# Design review: an antibody Fv against a bacterial 2Fe-2S ferredoxin-type protein

The target was a bacterial 2Fe-2S ferredoxin-type domain-containing protein.

Target sequence: MAVYKVTFLPMNVTVEVDPAKFPLQEDGLPGSILDIALGNNIDLQHNCGGKCACTTCHVIVRSAAENLSKMEEDEEDRLDTAEGLTLHSRLGCQAVVGGDVVVEIPPSGRGGHKAPD

Starting Fv, numbered sequentially along each chain: VH: EVQLQESGPSLVKPSQTLSLTCSVTGDSSTSNYWSWIRKFPGNKLEYMGYIFLKRLIVYHPSLKSRISITRDTSKNQHYLQLSSVTTEDTATYYCANGLLEYWGEGTLVTVSA VL: DIVLTQSPATLSVTPGDSVSLSCRASQSVTNFLHWYQQKSHESPRLLIKYASTLASGIPSRFSGSGSGTDFTLSINSVETEDFGMYFCQQDSDAPQTFGGGTKLEIK

Co-folded model of the target and the binder:
Amino acid sequence: MAVYKVTFLPMNVTVEVDPAKFPLQEDGLPGSILDIALGNNIDLQHNCGGKCACTTCHVIVRSAAENLSKMEEDEEDRLDTAEGLTLHSRLGCQAVVGGDVVVEIPPSGRGGHKAPD
Amino acid sequence: EVQLQESGPSLVKPSQTLSLTCSVTGDSSTSNYWSWIRKFPGNKLEYMGYIFLKRLIVYHPSLKSRISITRDTSKNQHYLQLSSVTTEDTATYYCANGLLEYWGEGTLVTVSA
Amino acid sequence: DIVLTQSPATLSVTPGDSVSLSCRASQSVTNFLHWYQQKSHESPRLLIKYASTLASGIPSRFSGSGSGTDFTLSINSVETEDFGMYFCQQDSDAPQTFGGGTKLEIK
């Protein structure tokens, strides 16, 4: 059975996840960076609830981008509006993990800002 | 499968603007990332810049004052403009897409009086 | 700018030899390091992506290894069609950069 190591920066936390157990949480695609972050108590903003309707779950891939699912057209359209967009940017709610990966949560996606209710 | 083809003049005079078109055909799931690269005499490659999605445009710092990369999604084309050219801009120009998996055939552009 | 230093500049081998080409980065690029082959009068061809992943359609005699700053392209049992230029390229940080290349030539 394959276990994936997902590392979150800048906090430098690595979690091990079993793809047979996806989804870990309700928000984001099963096995997405967001799903994994929420299931492992990593603070990642998701104002739209992980529905590809905002950019607050924006992450920047720092290693092994080939281990994330392909970006689909609705992710592309939404991601294009992100503040601080880079070549390695993804929406954490859409990027499904298929192997070891390292992502960075930009400052706008950290700090416990949560939508009311 | 994706195919790319550069088009434009093969000879440009010093101080003019070099304009090239990259035409893309075929099915492309990586059509959100478009690059221009050039190869100088002596086998040196320079990554000139790229456009990612619609709004992220990044240029090589040495070219920043003279380069423009744009795209027309309705025509499935992207464009390179390089102003104020000199003989040092003589090179083979390539367009490429995705993780540089697909390259055009390249077009030699000579800058000469 | 991240400088990629390739060595050797020229490597002369006999078909059937196994070879390794080096690419060293001036700062870490993690695994955002890619390898290309360019033969005379052809466009570059992607060989290895993300340091070690073989690109589609590339023979298994090619392999890549390394992470961070030190990378190696290996060719097991060089064939006559493998002679040409080899370039590494990083896209970890802007501006993206290429190495100076290694020429693989027949001895």

All structures and binding effects described here were computed predictions, not measurements.

## Candidate 1

VH S29->R / VL N31->D was predicted to improve binding. In CDR-H1, S29 had only grazed target K70 and E76, whereas the longer, positive arginine lay against E73 and formed a salt bridge with E76. In CDR-L1, D31 kept the hydrogen bond to the target A64 backbone and added contact with S63, while VL T53 took over bonding to target E66. Charge pairing plausibly helped, although neither swap was tested alone. Both were carried forward.

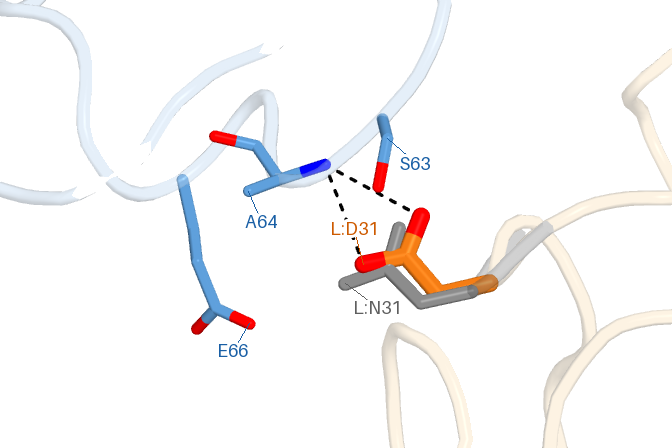
VL N31->D is shown with target S63, A64 and E66, with the old side chain gray, the new one orange and the target residues blue. Throughout, dashed lines are the polar contacts of just the one model drawn; the text goes by what most predictions agree on, which may be fewer bonds.

## Candidate 2

VL D31->Y / VL D91->P was predicted to bind far worse than the best design so far. D31 had hydrogen-bonded to the target A64 backbone, and D91 in CDR-L3 had touched target L87 and bonded through its own backbone to H88. The new complex could not be modelled reliably. Tyrosine may have been too bulky, or proline may have distorted CDR-L3.

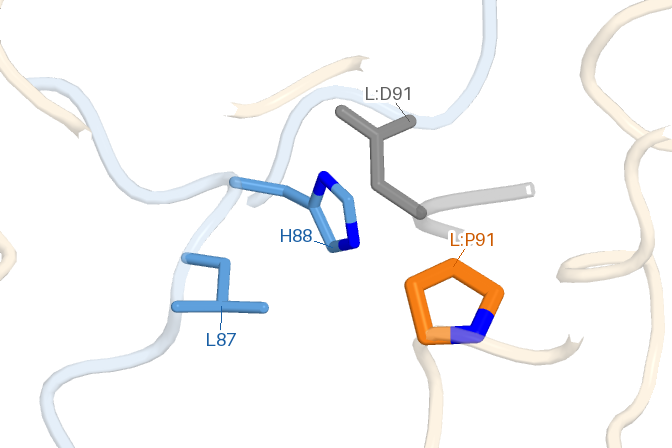
VL D91->P is shown with target L87 and H88.

## Candidate 3

VH F52->Y / VH L53->P / VL F32->P / VL D91->S was predicted to impair binding severely. VH L53 had nestled among target E76, L79, D80 and L85, while VL F32 had covered V61, R62, S63, A65 and H88. No dependable binding arrangement emerged. The prolines were the likeliest cause, since each removed a broad contact surface and constrained a loop backbone.

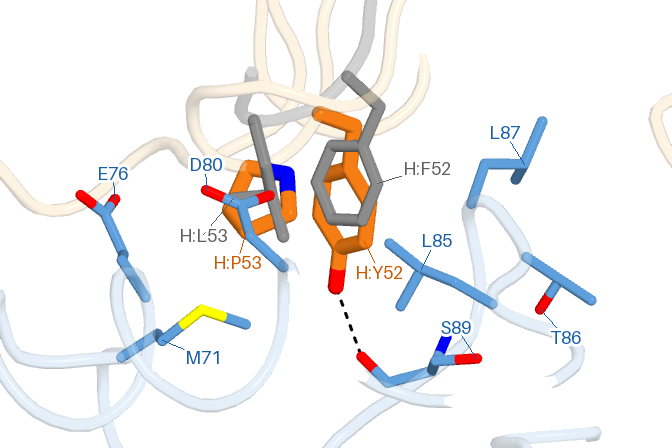
VH F52->Y / VH L53->P is shown with target E76, D80 and L85 to L87.

## Candidate 4

With VH N32->H / VH K54->R / VH R55->T / VL Y50->R, the Fv was predicted to bind much worse. VH H32 traded asparagine's hydrogen bond to target E76 for one to the M71 backbone, and VH T55 hydrogen-bonded to target D80. VH R54 and VL R50 formed salt bridges with target D77 and E66, respectively. However, the VL Y50 ring was gone from target A65 and E66, and neighboring VL residues lost packing there too. The added charge pairs apparently could not offset these losses.

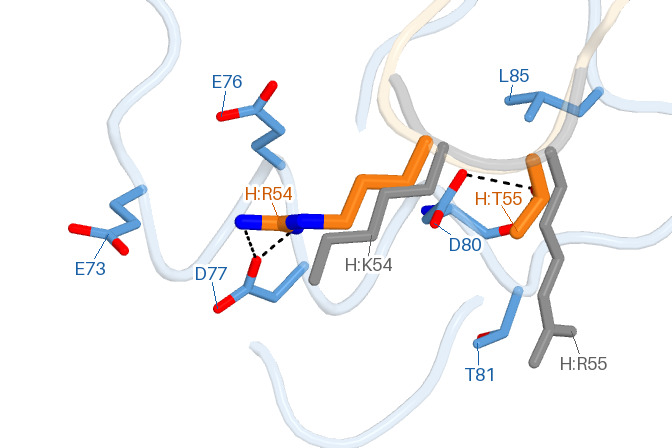
VH R55->T / VH K54->R is shown with target E76, D77, D80 and T81.

## Candidate 5

VH Y33->F / VH E101->P / VL T30->G / VL F32->Y was predicted to impair binding. VH F33 still met target L87, and VH 101 in CDR-H3 made no lasting contact before or after. VL G30 lost threonine's hydrogen bond to the target R62 backbone. VL Y32 gained one to the V61 backbone but gave up S63 and A65. A looser CDR-L1 fit may have been responsible, though an indirect effect of the proline was also possible.

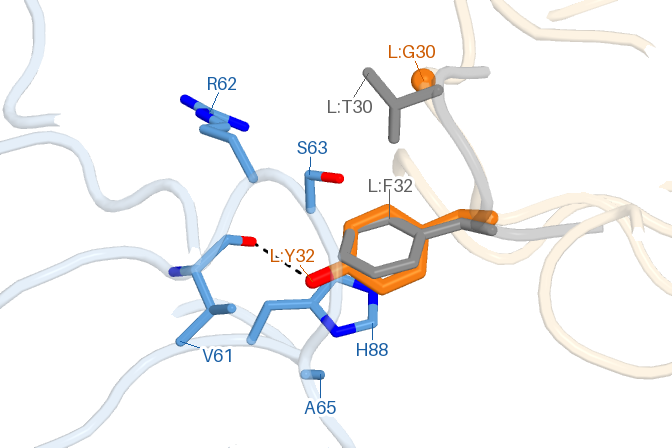
VL F32->Y / VL T30->G is shown with target V61 to S63, A65 and H88.

## Candidate 6

The swaps VH K54->Y / VH L56->Y / VL T30->G / VL D31->F were predicted to impair binding greatly. VH Y54 lost the backbone hydrogen bond to target D80, and the VL swaps removed the bonds to the target R62 and A64 backbones. VH Y56 bonded to the L85 backbone, but the Fv shifted and VH F52 left target T86 and L87. Losing polar anchors on both chains probably unseated the interface.

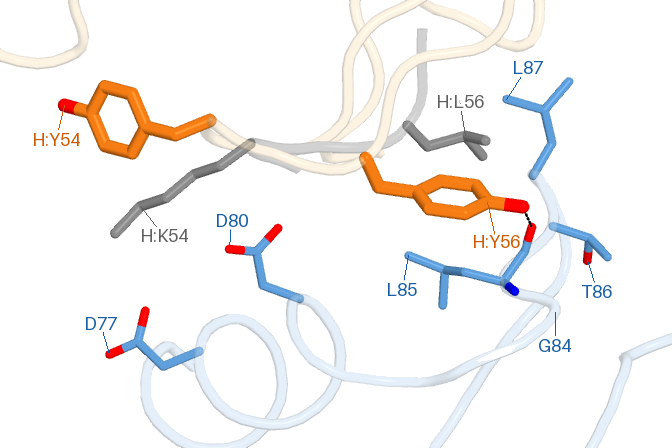
VH L56->Y / VH K54->Y is shown with target D77, D80 and G84 to L87.

## Candidate 7

VH L53->F / VL D31->Y was predicted to bind far worse. VH F53 rested on the acidic target helix at E76, D77 and D80, without leucine's hydrophobic contacts to L79 and L85. VL Y31 found no stable partner. The Fv moved, and VH K54 lost its backbone bond to target D80, suggesting that one or both rings fitted poorly where smaller side chains had sat.

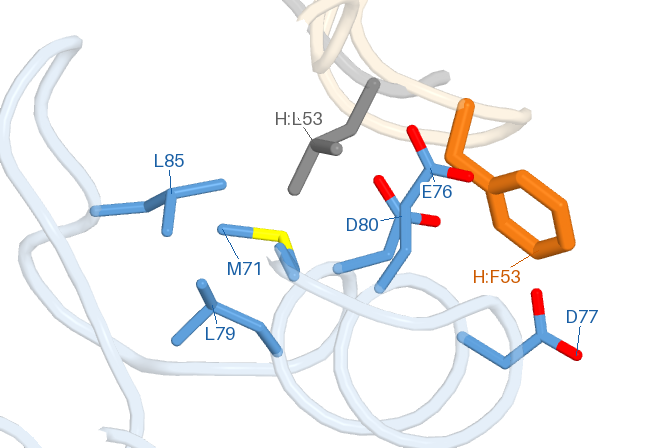
VH L53->F is shown with target E76, D77, L79, D80 and L85.

## Candidate 8

With VH Y33->R / VH F52->Y, the Fv was predicted to bind better. Both positions kept their target partners, L87 for R33 and T86 and L87 for Y52. Arginine's long aliphatic stem can lie against a leucine much as a ring can. Elsewhere, VH N32 and VL D91 lost some packing, so the contacts did not explain the gain. This became the best design so far.

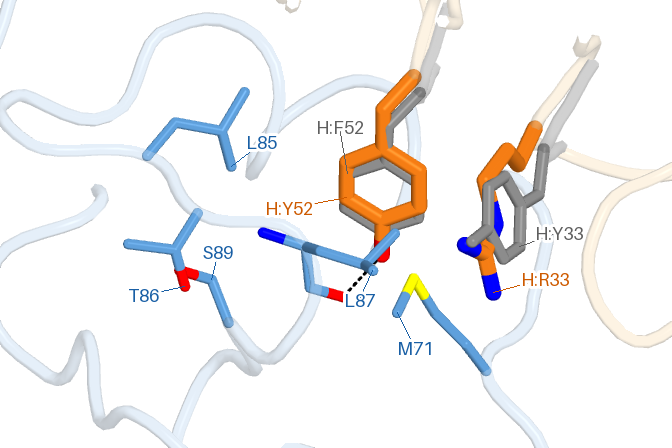
VH F52->Y / VH Y33->R is shown with target M71, L85 to L87 and S89.

## Candidate 9

VH Y52->V / VL F32->L was predicted to impair binding sharply. VH V52 still reached target L87 but no longer T86. VL L32 only skimmed target R62 and H88, where phenylalanine had also covered V61 and S63. Both replacements were hydrophobic, so the loss suggested that ring size and shape mattered at one or both sites.

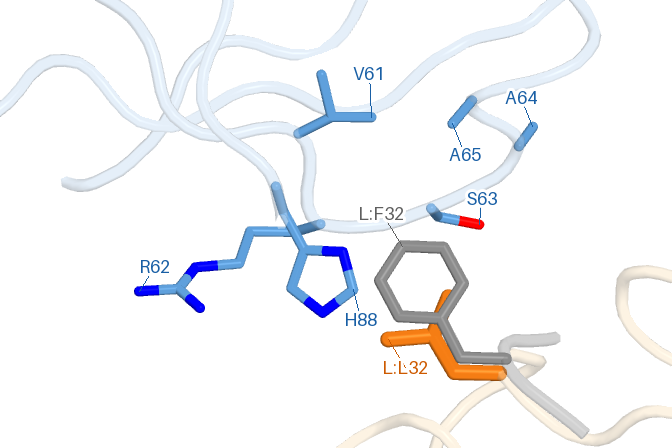
VL F32->L is shown with target V61 to A65 and H88.

## Candidate 10

The candidate carrying VH Y50->S / VH Y52->L / VH L53->F / VL S92->D was predicted to bind much worse. VH S50 lost target L87, VH L52 lost T86, and VL D92 lost a backbone hydrogen bond to H88. VH F53 kept leucine's partners and added target M71, but the Fv shifted and VL T53 parted from E66. Thinner packing around target T86 to H88 was a plausible cause.

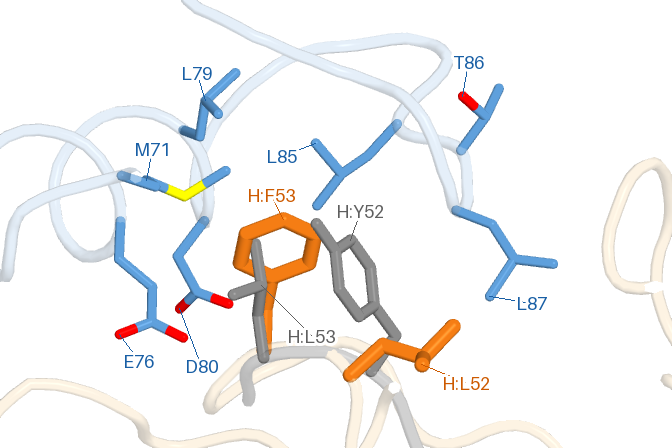
VH L53->F / VH Y52->L is shown with target M71, E76, L79, D80 and L85 to L87.

## Candidate 11

VH L56->Y / VL T30->D was predicted to bind worse. VH Y56 kept its target partners and added a hydrogen bond to the L85 backbone, but VL D30 lost the bond to the R62 backbone and formed no salt bridge in return. Although salt bridges appeared elsewhere, VH Y52 and K54 lost packing against target T86 and D80. The larger residue may have unsettled CDR-H2, or the missing threonine bond may have mattered more.

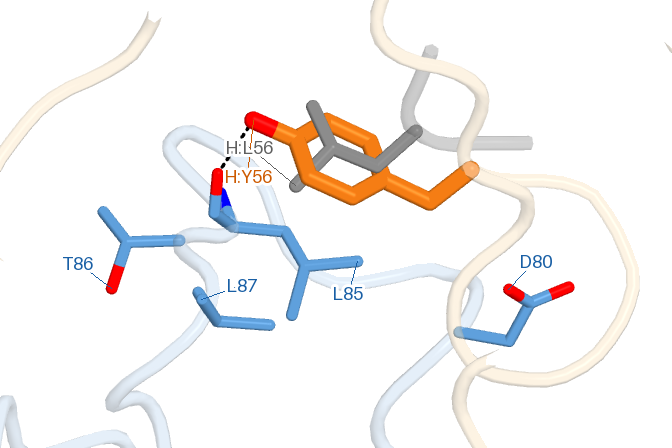
VH L56->Y is shown with target D80 and L85 to L87.

## Candidate 12

Together, VH Y52->V / VL F32->S were predicted to impair binding heavily. The VH ring had covered target T86 and L87, and the VL ring had spanned the V61 to S63 strand and H88. Without them, the Fv could not be placed with confidence. As in candidate 9, the smaller side chains probably offered too little surface.

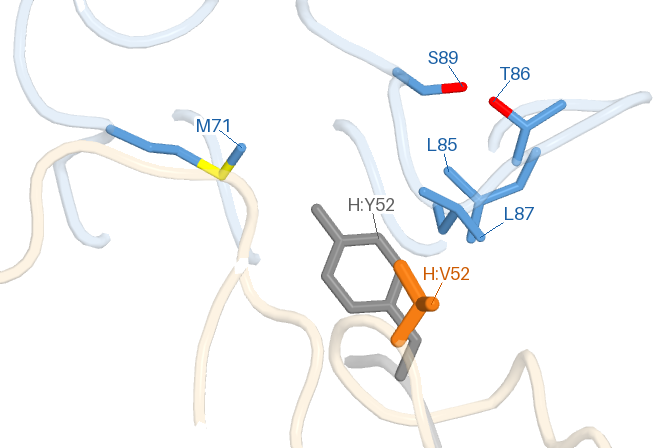
VH Y52->V is shown with target M71, L85 to L87 and S89.

## Candidate 13

VH T30->S / VH Y52->F / VL A94->E / VL Q96->I was predicted to improve binding. The restored VH F52 contacted target L85 as well as T86 and L87. The others stayed peripheral, with VH S30 brushing target K70 and VL E94 and I96 brushing L87. A nonpolar ring may have suited the target leucines in this setting, but its contribution was not isolated. All four swaps were kept.

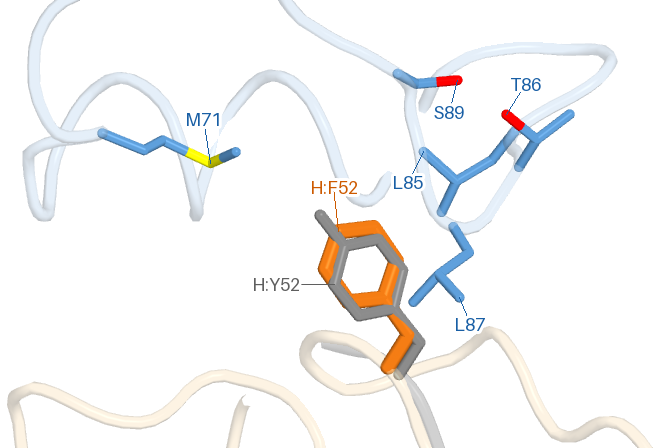
VH Y52->F is shown with target M71, L85 to L87 and S89.

## Candidate 14

Against the best design so far, VH Y50->R / VL K49->T was predicted to bind far worse. VH R50 scarcely reached target L87, on which tyrosine had rested, and the VL framework swap removed a marginal contact with target E66. The Fv shifted, taking VH N32, R33 and F52 away from target E76, L87 and T86, respectively. The tyrosine ring had probably helped seat these neighbors.

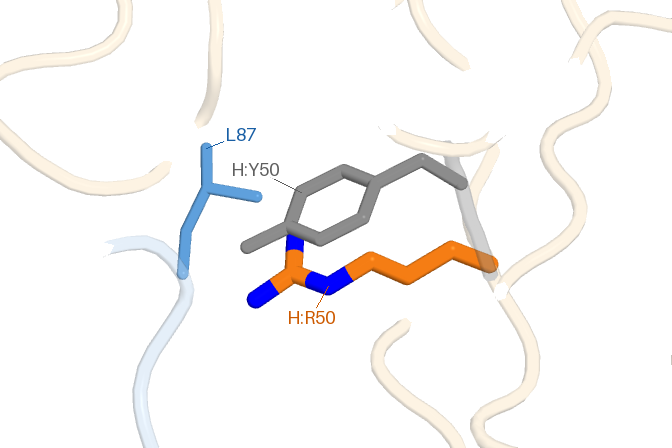
VH Y50->R is shown with target L87.

## Candidate 15

VH Y50->D / VL T53->R was predicted to impair binding strongly. In CDR-L2, R53 made a salt bridge with target E66 and a hydrogen bond to N67, but the short, charged VH D50 all but lost target L87. As with serine and arginine at VH 50, poorer cover of that leucine was the likely cost, although each was tested alongside other swaps.

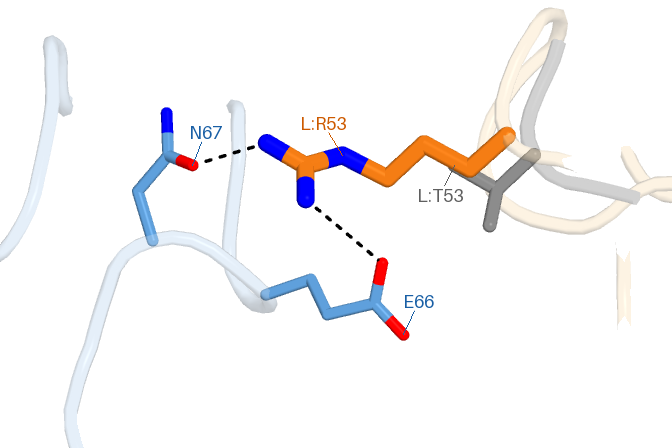
VL T53->R is shown with target E66 and N67.

## The resulting design

Candidate 13 was the best overall, with a confidently modelled interface, and was predicted to bind far better than the start. It carried VH S29->R / VH T30->S / VH Y33->R / VL N31->D / VL A94->E / VL Q96->I.

Final sequences: VH: EVQLQESGPSLVKPSQTLSLTCSVTGDSRSSNRWSWIRKFPGNKLEYMGYIFLKRLIVYHPSLKSRISITRDTSKNQHYLQLSSVTTEDTATYYCANGLLEYWGEGTLVTVSA VL: DIVLTQSPATLSVTPGDSVSLSCRASQSVTDFLHWYQQKSHESPRLLIKYASTLASGIPSRFSGSGSGTDFTLSINSVETEDFGMYFCQQDSDEPITFGGGTKLEIK

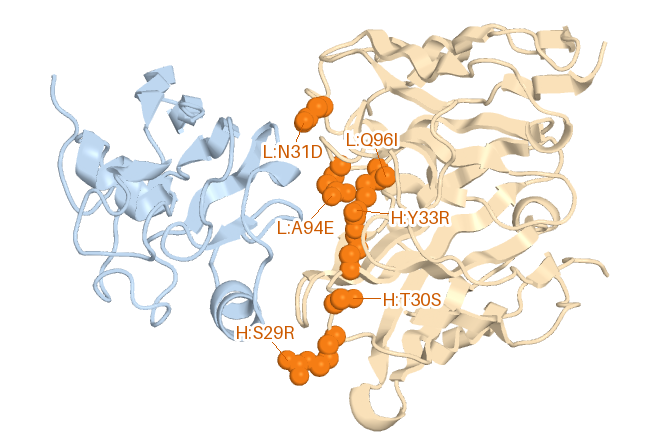
The final complex is shown with the target pale blue, the binder pale orange and the side chains that differ from the start as orange spheres.

## What this target wants from a binder

The predictions favored hydrophobic cover over the target's L85 to L87 loop, supplied by tyrosine at VH 50, an aromatic ring at VH 52 and leucines at VH 53 and 56. On VL, they favored phenylalanine at 32, spanning the target's V61 to S63 strand and H88.

Around that core, the favored designs used short polar residues at VL 30 and 31 to bond to the target backbone, with VL Y50 and T53 against target E66. The backbones of VH 54 and 55 bonded to target D80, and that of VL 91 to H88. VH N32 bonded to target E76, and arginines at VH 29 and 33 each came with a predicted gain.

The predictions disfavored prolines in the contact loops, smaller replacements for the central rings, and aromatics at VL 31 or VH 53. Extra salt bridges did not rescue candidates that lost packing. Because every candidate combined swaps, these preferences at single positions remained inferences.